# Refining a minibinder against an Entamoeba N-terminal acetyltransferase subunit

The target is the putative ard1 subunit of the Entamoeba N-terminal acetyltransferase complex: MFTIRKATPADLPAIQNVNLTNLPENYNLQLYYYHLILYPTSFVAVTPDNKIVGYCLTKIEDDDPHPVVTGQVTSISVLRTYRRLGIATKLIRAAENSMIEIFGARAMMLQVRVSNKPALHLYEKTIGFTVTKVSKHYYLDGEDALILTHNFTSDTLINKDCSSVVVDEWKKVMQEQETKQKEQPTTTN

The starting design is a 66-residue helical minibinder: MRAALRRVLLYQLRALEEIFAGFPEGPRVKREIERVLAAGLSVEELRREVRRFVRRLDEAFAERNQ

The predicted pose of the binder on its target:
Amino acid sequence: MFTIRKATPADLPAIQNVNLTNLPENYNLQLYYYHLILYPTSFVAVTPDNKIVGYCLTKIEDDDPHPVVTGQVTSISVLRTYRRLGIATKLIRAAENSMIEIFGARAMMLQVRVSNKPALHLYEKTIGFTVTKVSKHYYLDGEDALILTHNFTSDTLINKDCSSVVVDEWKKVMQEQETKQKEQPTTTN
Amino acid sequence: MRAALRRVLLYQLRALEEIFAGFPEGPRVKREIERVLAAGLSVEELRREVRRFVRRLDEAFAERNQ
């Protein structure tokens, strides 16, 4: 049994522990502290005894021009013994819903190594990301990155398991736009 | 929705003031942010300003770690 909740700066030591267990990247803890304050769109997966077993860190993507407000998954990891339980999917969907609510985002993007076939399967087949660009020699060892983008739709964005209140507010905004042309939150633990 | 986004952007500008207080350029950044807060900017303009200050924060961290 897991709970998905917003990450806070107090979670960072445990997030670092999850990262070290799953293959560390360069990780500047102080910068992530400030990013958690600035972008309240990151999430953790927590067991009933308050163990953090997964995380998804996000920010607004602003290095390249985008036609719409676009979020970025900067780091995601789930402890090996907790994989295959849908945790990564729930983390990303919660982050996407929060990006919509807070920033009016319409897309989420990320980079992934071309060799990381399990992550590609998760992103493309399970969540619905598509490859939108190849960034040659992106990683320090010379490996290419795939740039994956998930453009939000009403069906994709509506996930009552993650946040029914946010989803209900989003539905009202979409209905107002449709009405002008013509005339789908609870949570708890 | 647009009013909620404006409040978030204003919160982010205030948070940036506090964060930058720990940096040598803090007083200058504070004056710049106060001018932005006073300018009556649209939501889209505020989002661009937040983006610019966050980029400066990222650069300041890169320089500190050099």

The target site combines a largely hydrophobic helical surface (Tyr34, His35, Ile37, Leu38), a second patch at Ile102 and Phe103, and a loop running from acidic Asp62 to Val69. The binder meets it with helices 1 and 3.

All structures and binding outcomes here are computed estimates, and none has been measured. Every replacement is in the binder, and each variant is compared with the working design, the best so far.

## Gly22 to Glu, Arg51 to Lys

Problem: What follows from adding an acid to helix 1 and exchanging basic residues in helix 3?

Solution: The pair is expected to help and is kept. Gly22 has no steady contact, whereas Glu22 lies against target Tyr34 and hydrogen-bonds to it in a shifted pose. Lys51 preserves arginine's hydrogen bond to the target's Asp62 backbone, making Glu22 the likelier contributor.

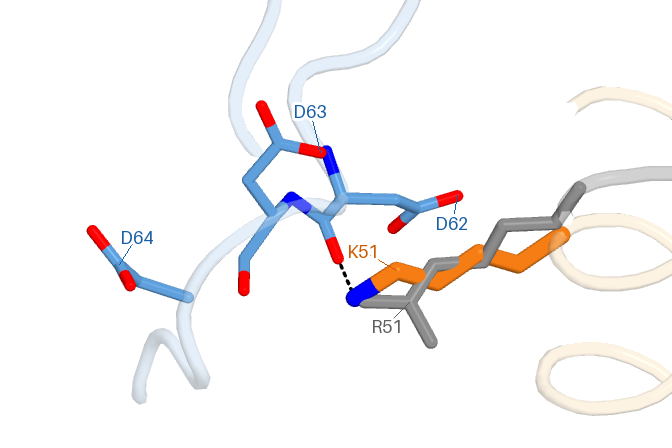
Arg51 to Lys near target Asp62, Asp63 and Asp64, with the old side chain gray, the new one orange and target residues blue. In every panel, a dashed line is a polar contact in that particular model; the description keeps to bonds found in a majority of the models.

## Val54 to Gln, Phe61 to Tyr

Problem: How does a more polar helix 3 fare?

Solution: This is a far poorer predicted binder. Val54 only grazes the target, while Phe61 rests against target Asn28, Gln30, Leu31 and Tyr34. Burying new polar groups may be costly, but the variant cannot be placed reliably, so the cause is uncertain.

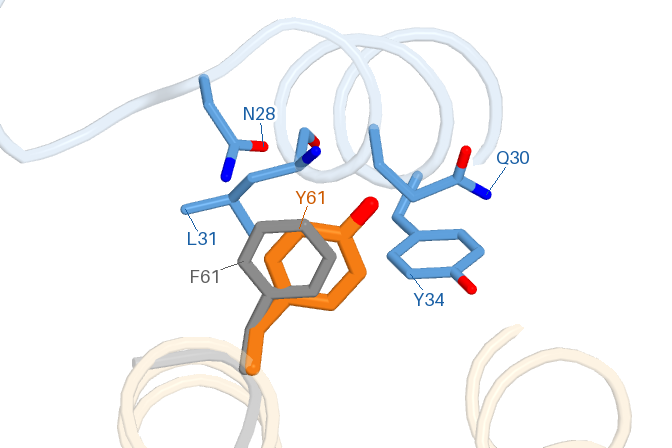
Phe61 to Tyr, overlaid on the earlier pose beside target Asn28, Gln30, Leu31 and Tyr34.

## Val8 to Tyr, Val54 to Leu

Problem: What happens when a valine on each contacting helix grows?

Solution: The replacements are expected to hurt greatly. Tyr8 retains valine's contacts with target Ile102, Phe103 and Trp170 and adds hydrogen bonds to the target backbone. However, the binder moves, and its Asp58 loses a hydrogen bond to target His35. The added bulk may displace it.

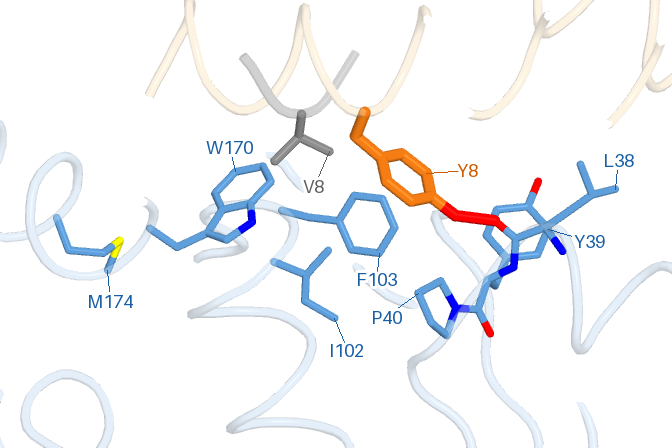
Val8 to Tyr among target Leu38, Tyr39, Ile102, Phe103 and Trp170.

## Val8 to Gly, Arg52 to Glu

Problem: What if helix 1 loses a side chain and helix 3 reverses a charge?

Solution: The variant is a far better predicted binder and becomes the working design. Gly8 merely brushes target Ile102 and Phe103, but the binder resettles, with its Leu5, Tyr11 and Gln12 gaining contacts with target Val69, Pro40 and Phe103, respectively. Position 52 has no steady contact either way, so the gain plausibly comes from glycine letting helix 1 sit closer.

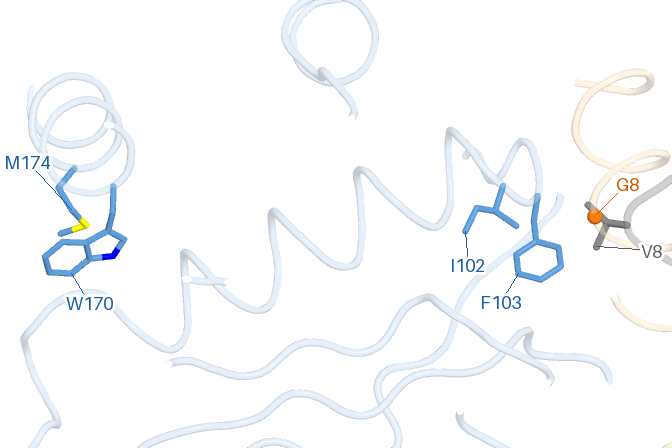
Val8 to Gly near target Ile102, Phe103 and Trp170.

## Leu5 to Gln, Tyr11 to Ile

Problem: How does helix 1 respond to gaining an amide and losing a ring?

Solution: Predicted binding is far poorer. Gln5 still meets target Val69, but Ile11 loses tyrosine's hydrogen bond to the target's Ile37 backbone and its contact with Pro40. The pose changes, and binder Arg47 loses its salt bridge to target Asp62. Tyrosine's reach and hydroxyl may help anchor the helix.

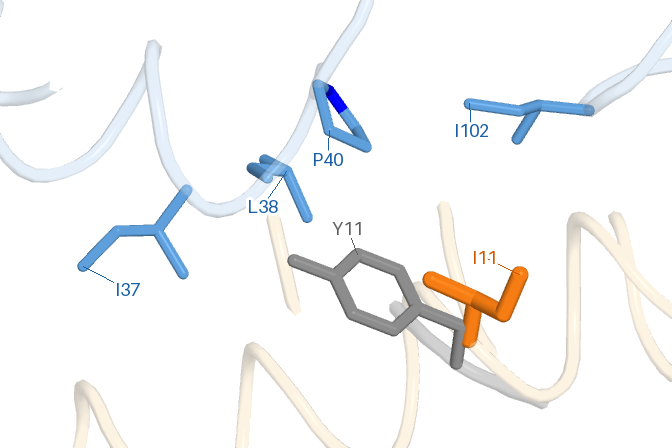
Tyr11 to Ile near target Ile37, Pro40 and Ile102.

## Leu16 to Ala, Arg64 to Lys

Problem: Does trimming a helix 1 leucine matter, alongside a conservative replacement near the C-terminus?

Solution: Predicted binding is about unchanged, and the working design stays. Ala16 gives up most of leucine's contact with target Leu38, while position 64 has little contact to lose. Binder Ile19 newly reaches target Ile37, which may compensate.

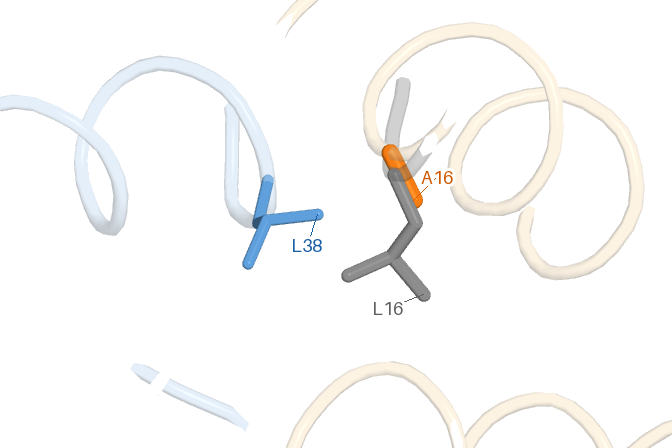
Leu16 to Ala beside target Leu38.

## Met1 to Gln, Arg64 to Ala

Problem: What comes of altering both ends of the binder?

Solution: Little difference is expected, and neither replacement is kept. Gln1 adds target Arg106 to methionine's contact with Gly104, and Ala64 makes no steady contact. Binder Arg7 gains a salt bridge to target Glu178, so extra contacts need not improve a prediction.

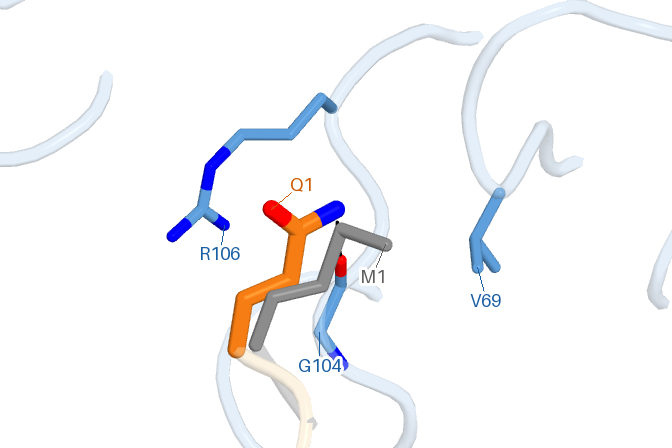
Met1 to Gln near target Val69, Gly104 and Arg106.

## Met1 to Tyr, Phe23 to Tyr

Problem: How do tyrosines fare at two loop positions?

Solution: Together they are expected to hurt. Tyr1 reaches beyond target Gly104 to Arg106 and Leu157, while Tyr23 adds a hydrogen bond to phenylalanine's packing against target Tyr34. These contacts do not explain the decline.

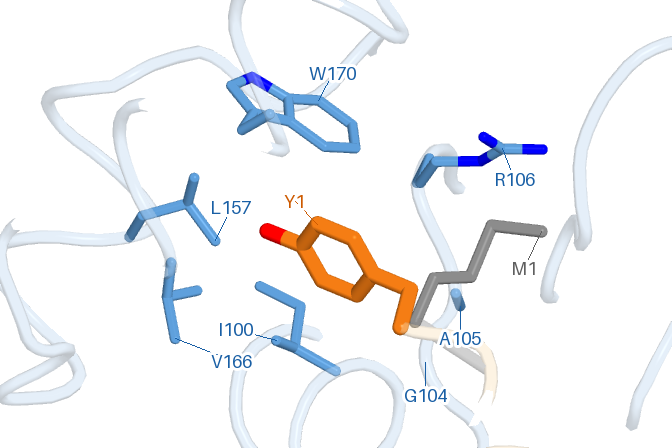
Met1 to Tyr near target Gly104, Arg106 and Leu157.

## Leu5 to Val, Leu16 to Ile

Problem: What if two helix 1 leucines become beta-branched?

Solution: The result is a poorer predicted binder. Val5 and Ile16 keep their respective contacts with target Val69 and Leu38, but binder Phe23 loses target Tyr34. Branching near the backbone generally suits helices less well, which may contribute.

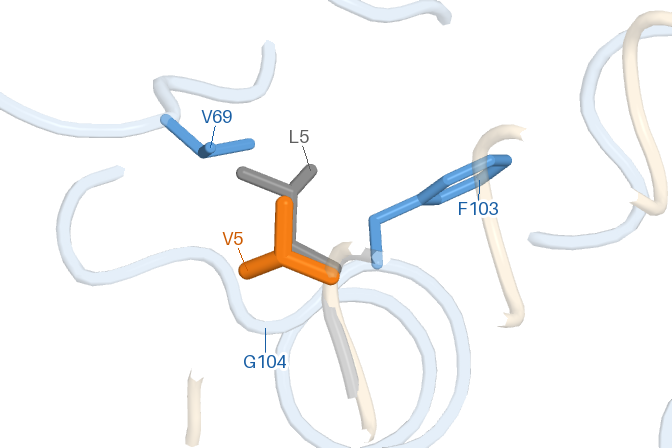
Leu5 to Val near target Val69, Phe103 and Gly104.

## Ala4 to Glu, Val54 to Arg

Problem: What is the effect of a longer, charged side chain on each contacting helix?

Solution: This pair is expected to help and is carried forward. Both old residues only skim the target. Glu4 now rests against target Glu101, while Arg54 lies along target Leu38, Tyr39 and Ile60 and forms a salt bridge with Asp62. Arginine's long stem and charged tip seem suited to this mixed surface. As the pose shifts, binder Arg47 trades its own bridge to Asp62 for hydrogen bonds to the target backbone at His66, Pro67 and Val68. Neither replacement can be credited alone.

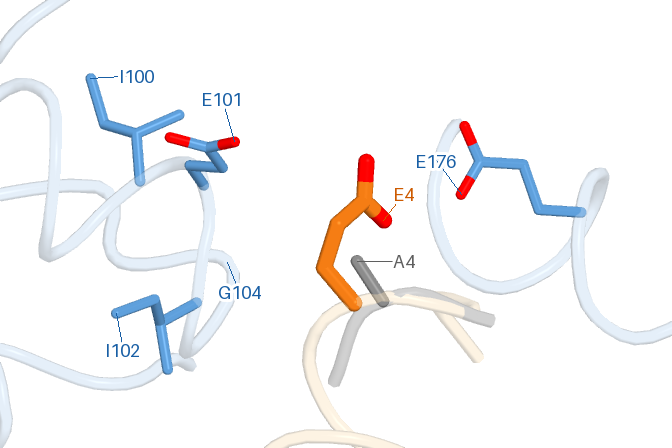
Ala4 to Glu near target Ile100, Glu101 and Ile102.

## Glu4 to Ser, Ile19 to Gln

Problem: How do two neutral polar residues perform in helix 1?

Solution: They are expected to hurt badly, and no dependable pose emerges. In the working design, Glu4 contacts target Glu101 and Ile19 contacts target Tyr34. Losing a hydrophobic partner for that ring is one possible cause.

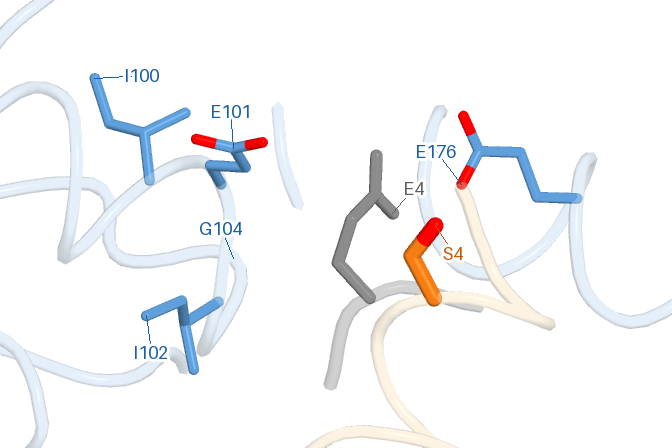
Glu4 to Ser, overlaid on the earlier pose near target Glu101 and Ile102.

## Gly8 to Met, Arg54 to Lys

Problem: What if position 8 regains a side chain while position 54 takes a different base?

Solution: This variant is a far poorer predicted binder. Met8 reaches target Ile60, Val69 and Phe103, but the binder shifts, and its Tyr11 and Gln12 lose their hydrogen bonds to the target backbone. Lys54 keeps the bridge to target Asp62 and hydrogen-bonds to Tyr39, but lacks arginine's packing. As with tyrosine, bulk at position 8 may unseat the binder.

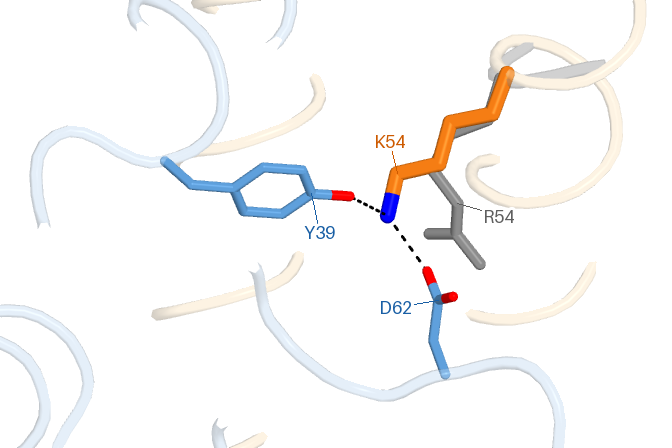
Arg54 to Lys beside target Tyr39 and Asp62.

## Leu5 to Tyr, Ile19 to Met

Problem: What do an aromatic ring and a flexible chain bring to helix 1?

Solution: They make a poorer predicted binder. Tyr5 keeps leucine's contacts with target Val69 and Phe103, and Met19 extends from target Tyr34 to Ile37 and Leu38. However, binder Arg47 loses its hydrogen bonds to the target loop, which may outweigh the gains.

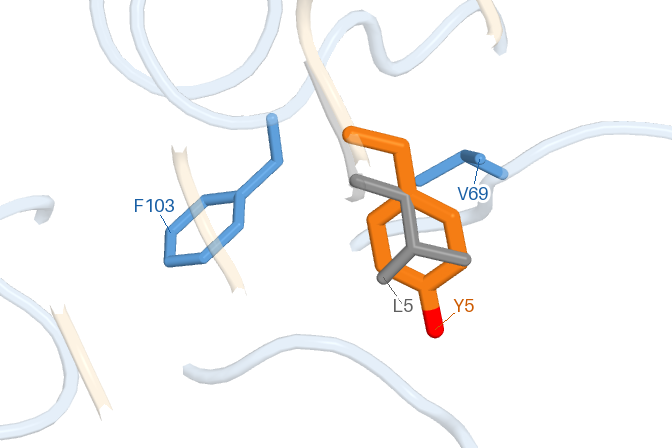
Leu5 to Tyr beside target Val69 and Phe103.

## Arg2 to Lys, Gln12 to Arg

Problem: How does a new positive charge midway along helix 1 fare, paired with lysine near the N-terminus?

Solution: The combination is expected to hurt considerably. Lys2 avoids arginine's close approach to the similarly charged target Arg106. Arg12, though, bridges to target Asp62 in an altered pose, abandoning glutamine's hydrogen bond to the Leu38 backbone and its packing against Leu38 and Phe103. The new attraction may pull the binder out of register.

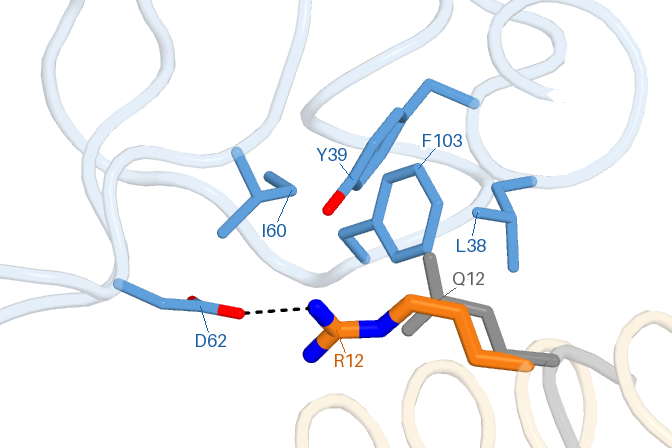
Gln12 to Arg near target Leu38, Asp62 and Phe103.

## Arg2 to Asp, Lys51 to Arg

Problem: What follows from reversing the charge at position 2 and restoring arginine at 51?

Solution: Predicted binding stays about level, so neither is adopted. Asp2 removes a likely repulsion from target Arg106 but makes no steady contact. Arg51 keeps lysine's contacts with target Asp62 and adds a salt bridge. The contacts do not show why no benefit results.

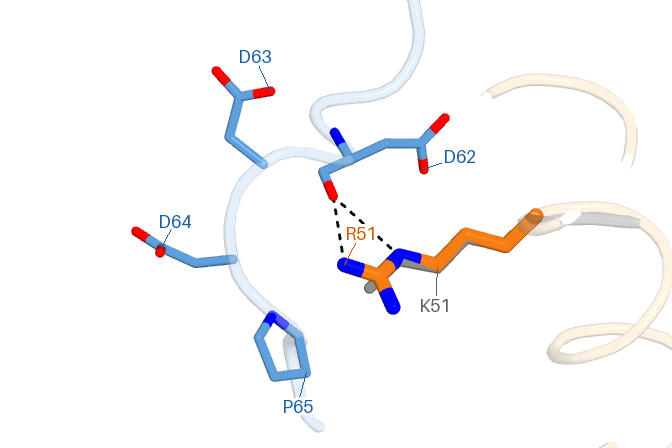
Lys51 to Arg near target Asp62, Asp63 and Asp64.

## Ile19 to Val, Arg54 to Trp

Problem: What happens with a smaller residue in helix 1 and a large aromatic in helix 3?

Solution: The variant is a far poorer predicted binder, with no trustworthy pose. Valine may reach target Tyr34 less well than isoleucine, and tryptophan cannot reproduce arginine's salt bridge to target Asp62. Either could be responsible.

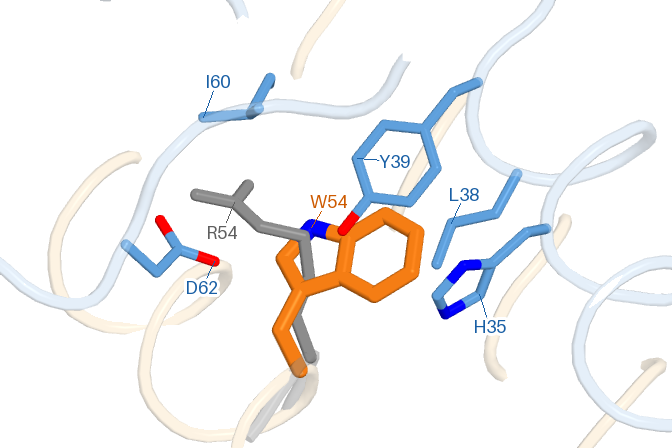
Arg54 to Trp, overlaid on the earlier pose near target Leu38, Tyr39, Ile60 and Asp62.

## What this target wants from a binder

The best design overall is: MRAELRRGLLYQLRALEEIFAEFPEGPRVKREIERVLAAGLSVEELRREVKEFRRRLDEAFAERNQ

It is a far better predicted binder than the start and carries Ala4 to Glu, Val8 to Gly, Gly22 to Glu, Arg51 to Lys, Arg52 to Glu and Val54 to Arg.

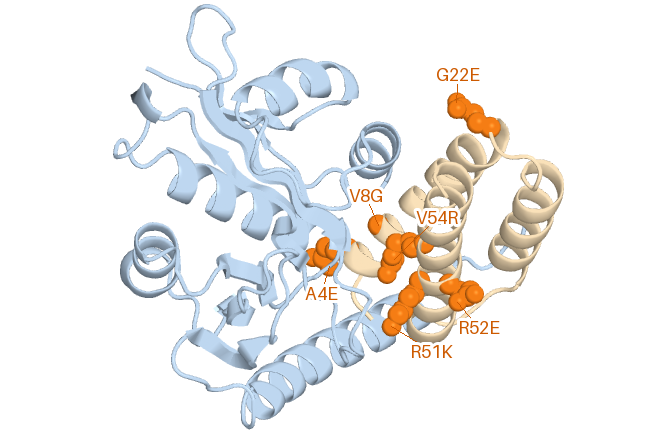
The final complex, with the target pale blue, the binder pale orange and side chains that differ from the start as orange spheres.

Because replacements come in pairs, preferences at single positions are inferences. On binder helix 1, the predictions favor glycine at 8, opposite target Ile102 and Phe103, with Tyr11 and Gln12 hydrogen-bonding to the target backbone at Ile37 and Leu38. Hydrophobic Leu5 covers target Val69 and Phe103, Glu4 meets target Glu101, and Ile19 and Glu22 engage target Tyr34.

On helix 3, they favor long basic side chains: Arg47 for the target loop's backbone, lysine or arginine at 51 beside target Asp62, and Arg54 for both packing and charge pairing. Binder Asp58 hydrogen-bonds to target His35, and aromatic Phe61 covers target Gln30, Leu31 and Tyr34. Binder position 64 appears tolerant.

The predictions disfavor bulk at binder position 8, the tested alternatives to Leu5, Ile19 and Arg54, and new contacts gained at the expense of established hydrogen bonds.